The target was the RNA polymerase sigma factor 70 region 4 type 2 domain-containing protein from Clostridium sp.

Target sequence: MSPEEIAEYKEVKHNIKEYIKTLEETDKQILILRYSENLTFTDIAEILGLTESTAKRRYYKTRENYKDFAKK

Starting nanobody, numbered sequentially along the chain: QVKLQESGGGLVQPGESLTLSCAVSVRNLRNAVMGWYRQAPGKQREMVASITSVGRTNYLDSVKGRFTVSRDNTKNTVKLQMNSLKPEDTAIYYCNARLSLLGVSIDYWGQGTQVTVSS

A model of the two together, with the target as the first chain:
Amino acid sequence: MSPEEIAEYKEVKHNIKEYIKTLEETDKQILILRYSENLTFTDIAEILGLTESTAKRRYYKTRENYKDFAKK
Amino acid sequence: QVKLQESGGGLVQPGESLTLSCAVSVRNLRNAVMGWYRQAPGKQREMVASITSVGRTNYLDSVKGRFTVSRDNTKNTVKLQMNSLKPEDTAIYYCNARLSLLGVSIDYWGQGTQVTVSS
């Protein structure tokens, strides 16, 4: 991995970290449970007291909103 | 809700042993850092022992050599073996699961189990 590739990777990780900090607690938990533990949306919904459809919708909305965050 | 259920607390005399157990009810928290914390009356909650997903441990200096944390991911349990108990170990002991993503963490806590070492 070149020095330029290492720097770009670190910048992307920093941007993602900063984005996660802006999220409401519920959306933060959905993201962490999905990504770090690879839980199903059924499991996440049970943990957080949501419907499966709400957990899924909020997860994908959070991912879509990152695209707007990253443009700015 | 993530449910962490502690058990094994009680009243003991100095020098005796207890084993605390924490049952984790959520599937696949295998990547969490598990820990035991304690809080005595009028004091701040303090970390006693932690164990990572790969088995690395860390201990409060005052309990090193007396306490041992272990985890069994197959059974979704975490245990704290407490030997040579002293009155100053009297506290409510809490199980904790910490999940992290890119340096951002969330914590799940048990309700606690009382350990009392008589004088």

All structures and binding changes described here were computed, not measured in the lab.

The first variant combined L101F, G103D and I106V in the binder's CDR3, and computed binding stayed about the same. Neither it nor the starting nanobody could be placed reliably on the target, so there were no contacts to compare. The start remained the running best.

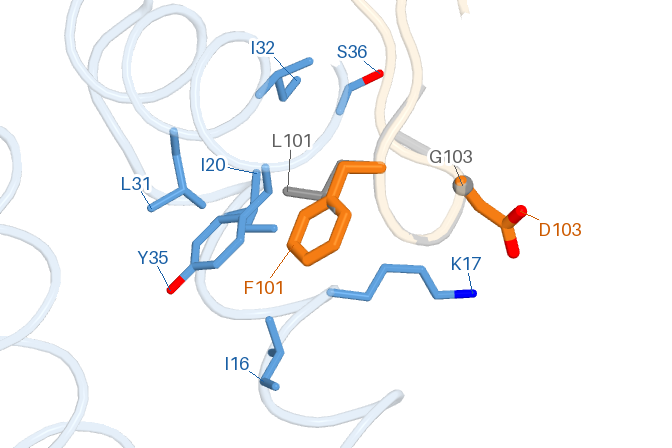
Binder mutations L101F and G103D near target I20, I32 and Y35, with old side chains in gray, new ones in orange and target residues in blue. The close-ups each come from a single predicted structure, whose polar contacts are dashed; the text follows the consensus of the predictions, so the two can differ.

N28I and A32I in CDR1, together with V104D in CDR3, were predicted to impair binding. V104D put a charge in place of a hydrophobic side chain, but with the binder's position still uncertain, no contact could explain the decline.

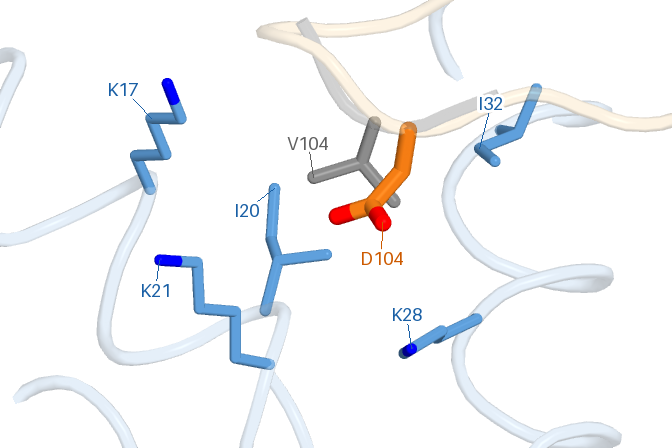
V104D with target K17, I20 and I32.

With N31V in CDR1 and I106N in CDR3, computed binding went down. One site lost an amide and the other gained one, and again there was no dependable pose to interpret. The starting sequence was kept.

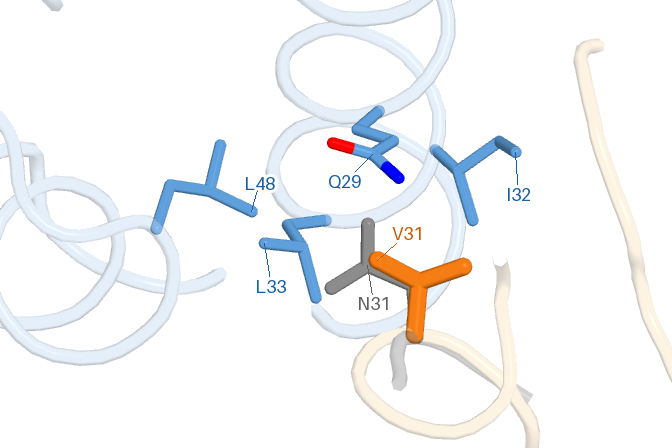
N31V with target Q29, I32 and L33, the old binder laid onto the new pose.

N28L in CDR1 and V54T in CDR2 were predicted to stabilize the complex, and this variant became the running best. The binder now had a defined position, with CDR3 lying against hydrophobic residues of the target's helices. Neither new side chain touched the target consistently, so any benefit may have been indirect, perhaps through loop shape.

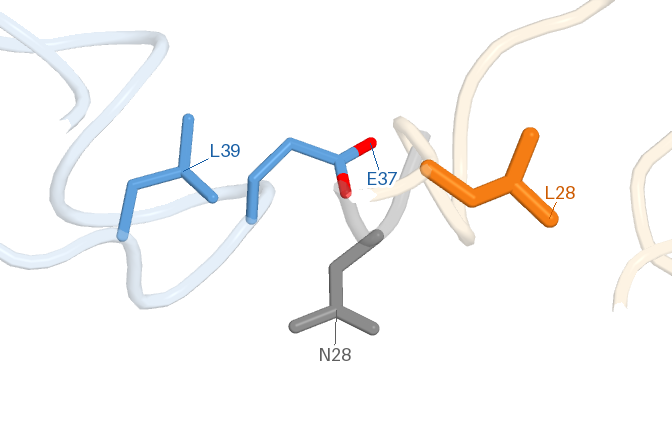
N28L with target E37 and L39.

The CDR3 pair L99K and L101F was predicted to destabilize the complex severely. Binder L99 had rested against target L33 and E37, and binder L101 against target I20, I32 and Y35. The variant lost this defined pose. Lysine might seem a good partner for E37, but it would also bring a charge up against L33, where shedding water could be costly. The bulkier F101 may have contributed too.

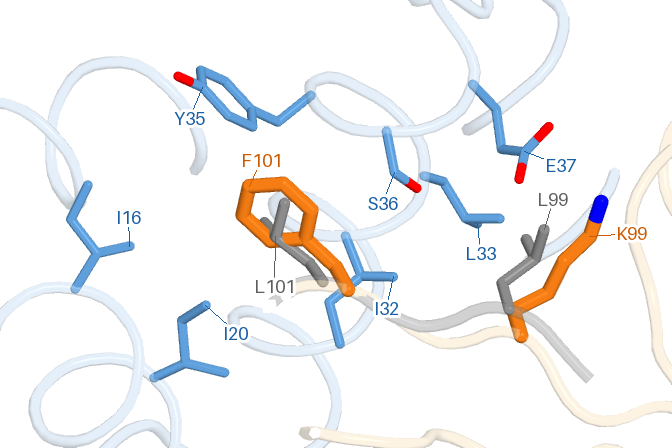
L99K and L101F with target I20, I32, L33, Y35 and E37.

Computed binding also fell with V26M and R27T in CDR1. Binder V26 had contacted target D43 and I47, while R27 only grazed target E37, N38, L39 and D43. No reliable pose remained. Removing a positive charge near acidic residues was one possible cause, and fitting a longer side chain at 26 was another.

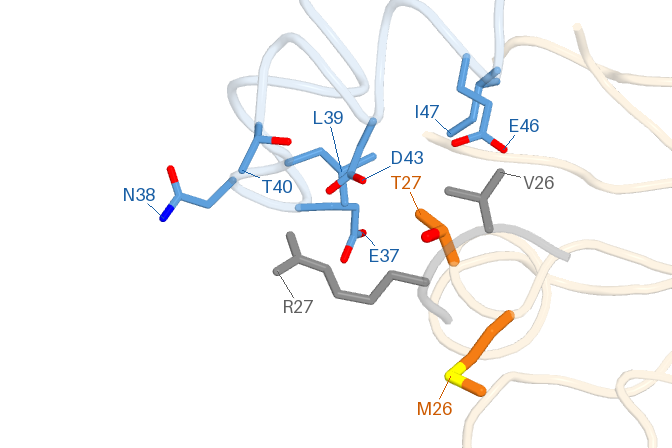
V26M and R27T with target E37, L39, D43 and I47.

N31F in CDR1 with L102I in CDR3 was predicted to impair binding greatly. Binder N31 had hydrogen-bonded to the backbone of target S36 and, through its own backbone, to target E37, while binder L102 touched target I16. The variant could not be placed with confidence. A phenyl ring cannot replace an amide's hydrogen bond, which may have mattered, though L102I could have shared the blame.

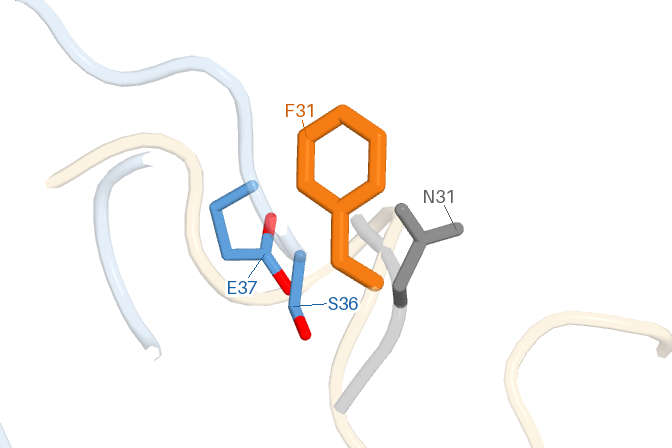
N31F with target S36 and E37, the variant laid onto the earlier design's pose.

Three CDR3 mutations, L99F, L101G and I106L, were predicted to stabilize the complex greatly, giving a new running best. The pose shifted. Where binder L99 had contacted target L33 and E37, F99 reached L33, S36, L39 and I47, a mostly nonpolar surface suited to a broad ring. Binder L106 kept its predecessor's contacts with target Q29 and I32 and traded K28 for L33. Binder G101 only brushed target I32, Y35 and S36, while neighboring L102 gained target I20 and L31.

In CDR1, R30 and N31 lost their hydrogen bonds to the target's S36–E37 loop, and N31 settled against target L39. Better hydrophobic packing apparently outweighed those bonds, and glycine may have given CDR3 room to rearrange. No single mutation could be credited.

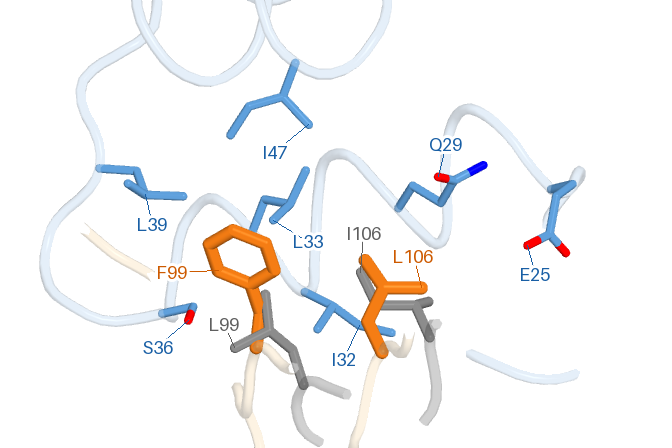
L99F and I106L with target Q29, I32, L33, L39 and I47.

Computed binding dropped sharply with S100L, G101R and Y108N. In the running best, the backbone of binder S100 hydrogen-bonded to target S36, and binder Y108 hydrogen-bonded to target Q29. The variant had no trustworthy pose. Arginine may have crowded the space beside G101, and the shorter asparagine may have been unable to reach Q29.

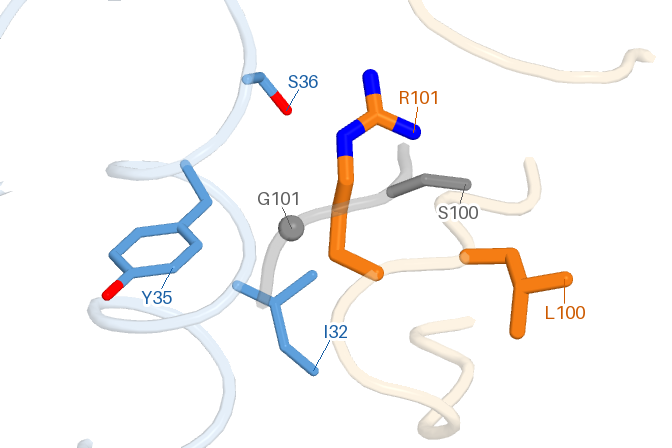
S100L and G101R with target I32, Y35 and S36.

R27H with F99K was predicted to destabilize the complex strongly. Binder R27 had been forming salt bridges with target D43 and E46, which a shorter, mostly neutral histidine would struggle to keep. Lysine at 99 put a charge where the ring had covered a hydrophobic patch. As with the earlier K99 variant, the defined pose disappeared.

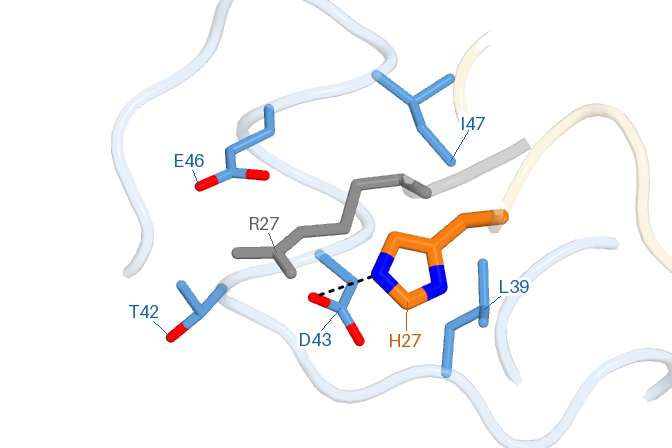
R27H with target D43, E46 and I47.

G101K and Y108L were predicted to impair binding by a wide margin. Binder K101 lay against target Y35, and L108 met target I47 but had no hydroxyl to bond with Q29. The pose shifted, costing binder F99 its contact with target I47, N31 its contact with L39, and S100 its hydrogen bond to S36. The new contacts seemed to come at the expense of the surrounding fit.

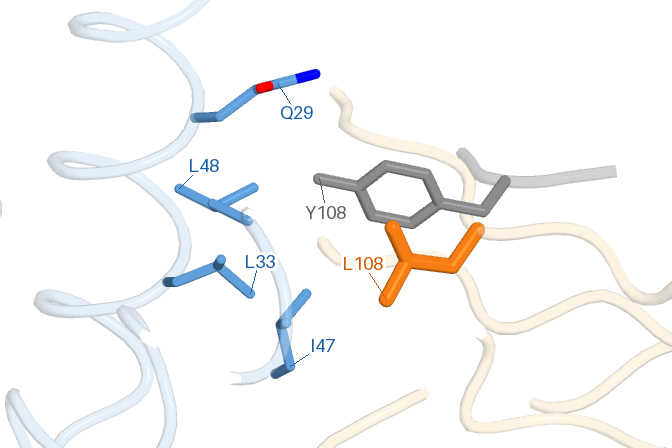
Y108L with target Q29, L33 and I47.

With R27G and F99M, computed binding fell steeply. Glycine at binder position 27 stayed near target D43 and E46 but could form no salt bridges. Binder M99 held on to target L33 and L39 while losing S36 and I47, suggesting that a flexible hydrophobic chain covered this patch less well than a ring. The two losses could not be weighed separately.

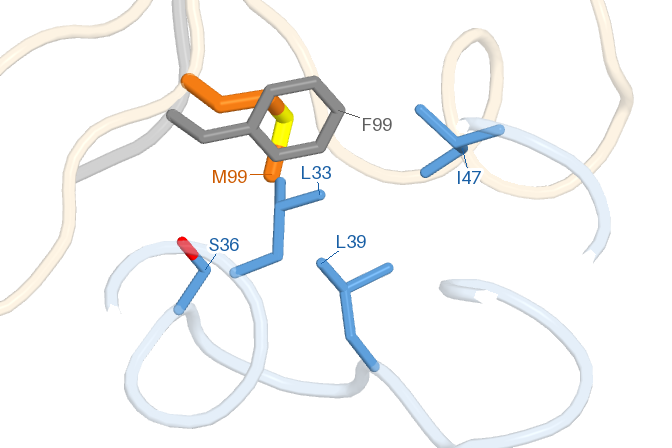
F99M with target L33, L39 and I47.

F99V, S100R and V104W together were predicted to destabilize the complex markedly. Binder V99 reached only target L33. R100 preserved the hydrogen bond to target S36, which used the binder's backbone. W104 spread across target K17, I20, K21 and I32, where valine had touched only I32. That wider reach did not rescue the variant, plausibly because the patch beneath position 99 was left largely uncovered.

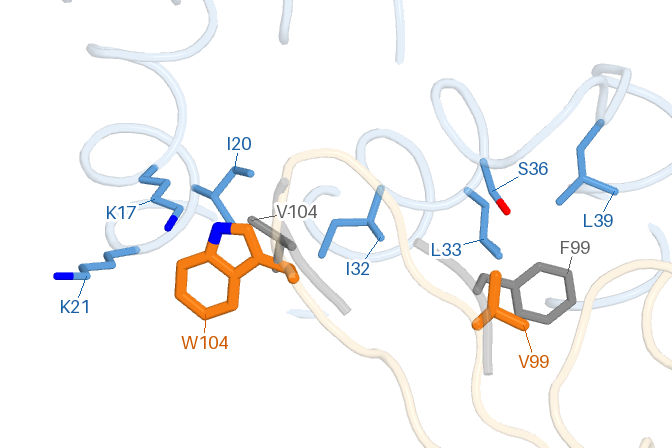
F99V and V104W with target I20, K21, I32, L33 and L39.

G101Y with L106H brought another large fall in computed binding, and the binder's placement became uncertain. Histidine introduced a polar ring where binder L106 had nestled against target Q29, I32 and L33. Tyrosine was the third large replacement for G101 to appear in a much poorer variant. This suggested little spare room there, although each had come with other mutations.

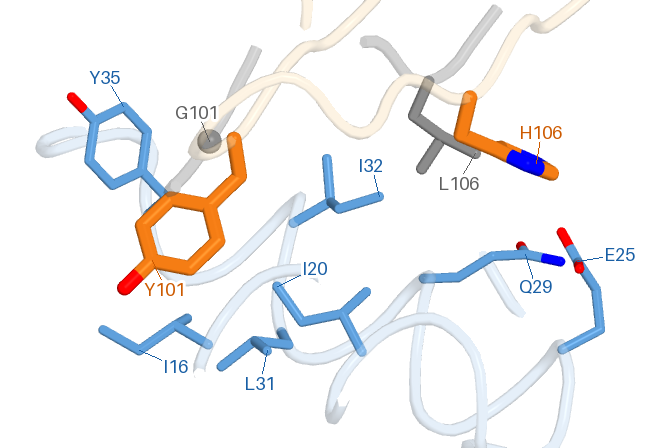
G101Y and L106H with target Q29, I32 and Y35.

S100T and V104I, both in CDR3, were predicted to improve binding, and the variant became the running best. Binder I104, one carbon larger than valine, kept target I32 and added I20, extending the hydrophobic contact. Binder T100 only skimmed target Y35 and S36 and lacked the earlier backbone hydrogen bond, so that bond appeared dispensable. Elsewhere, binder L28 and Y108 gained contact with target I47, and binder Q1 formed a backbone-to-backbone hydrogen bond with target E46. The gain may therefore have been spread across the interface.

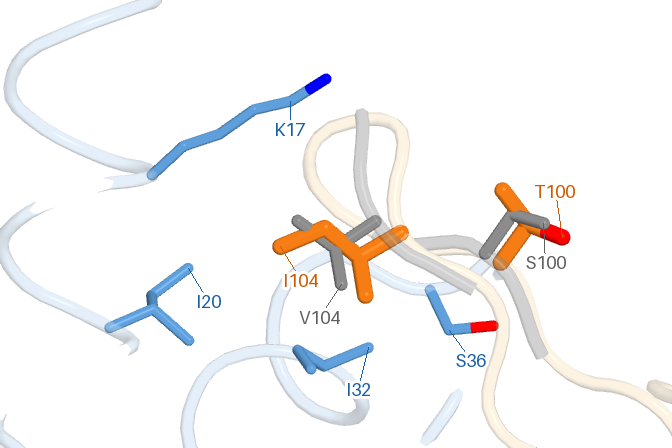
S100T and V104I with target I20, I32 and S36.

L28F with L102F was predicted to impair binding. Binder F102 added target Y9, I16 and I20 to the leucine's contacts with L31 and Y35. Binder F28, however, gave up target I47 and only grazed L39. The loss at 28 may have outweighed the added packing, or the ring at 102 may have fitted poorly despite touching more. Both leucines were retained.

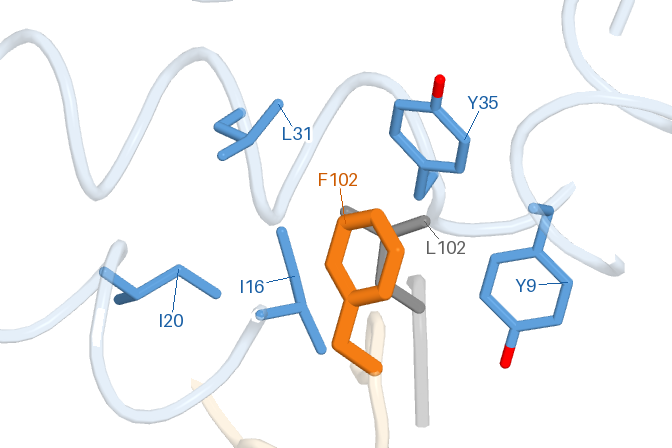
L102F with target Y9, I16, I20, L31 and Y35.

Computed binding went down with N31T, T100I and L102I. The local contacts did not explain this: binder T31 still met target L39, I100 regained the backbone hydrogen bond to target S36, and I102 added target I16. Farther away, binder R27 gained contacts with target E46 and I47, and binder Y108 gained one with Q29 but left I47. Binder Q1 and V2 lost their backbone hydrogen bonds to target E46 and I47, a possible cause of the decline.

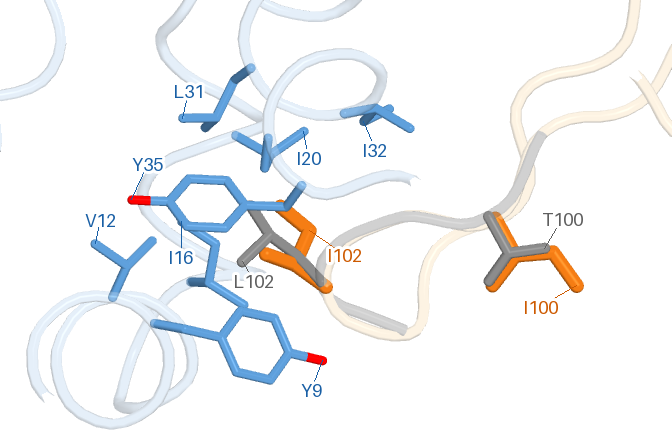
T100I and L102I with target I16, L31 and Y35.

The best design overall thus carried N28L, V54T, L99F, S100T, L101G, V104I and I106L. It was predicted to bind far better than the starting nanobody, with moderate confidence in the modelled interface.

Final sequence: QVKLQESGGGLVQPGESLTLSCAVSVRLLRNAVMGWYRQAPGKQREMVASITSTGRTNYLDSVKGRFTVSRDNTKNTVKLQMNSLKPEDTAIYYCNARFTGLGISLDYWGQGTQVTVSS

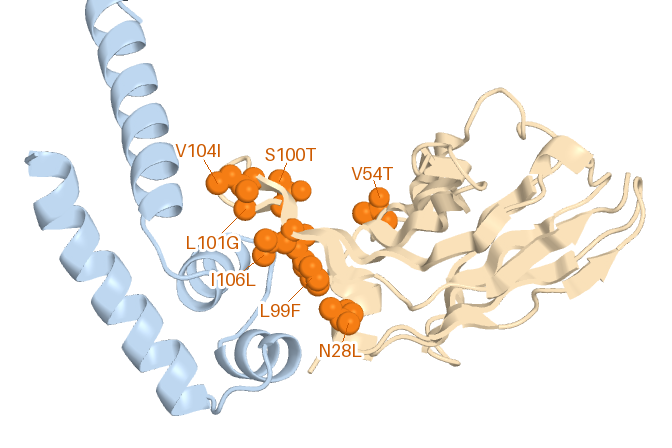
The whole final complex, with the target in pale blue, the binder in pale orange and side chains that differ from the start as orange spheres.

For this target, the predictions favored a hydrophobic CDR3 with well-matched side chain sizes. At its center was an aromatic ring at binder position 99, covering target L33, L39 and I47. Medium aliphatic side chains lay alongside: L102 on target L31 and Y35, I104 on I20 and I32, and L106 on Q29, I32 and L33. Small residues were preferred at binder positions 100 and 101, particularly glycine at 101.

Around that core, the predictions favored binder R27 for a salt bridge to target D43, L28 against I47, N31 against L39, and Y108 to hydrogen-bond with Q29 while touching I47. The backbone of binder Q1 and V2 paired with that of target E46 and I47.

The predictions disfavored charged or smaller residues in place of F99, bulky ones at 101, polar ones at 106, and removal of R27 or Y108. Because every variant combined mutations, these were patterns rather than isolated effects, and touching more target residues did not by itself raise computed binding.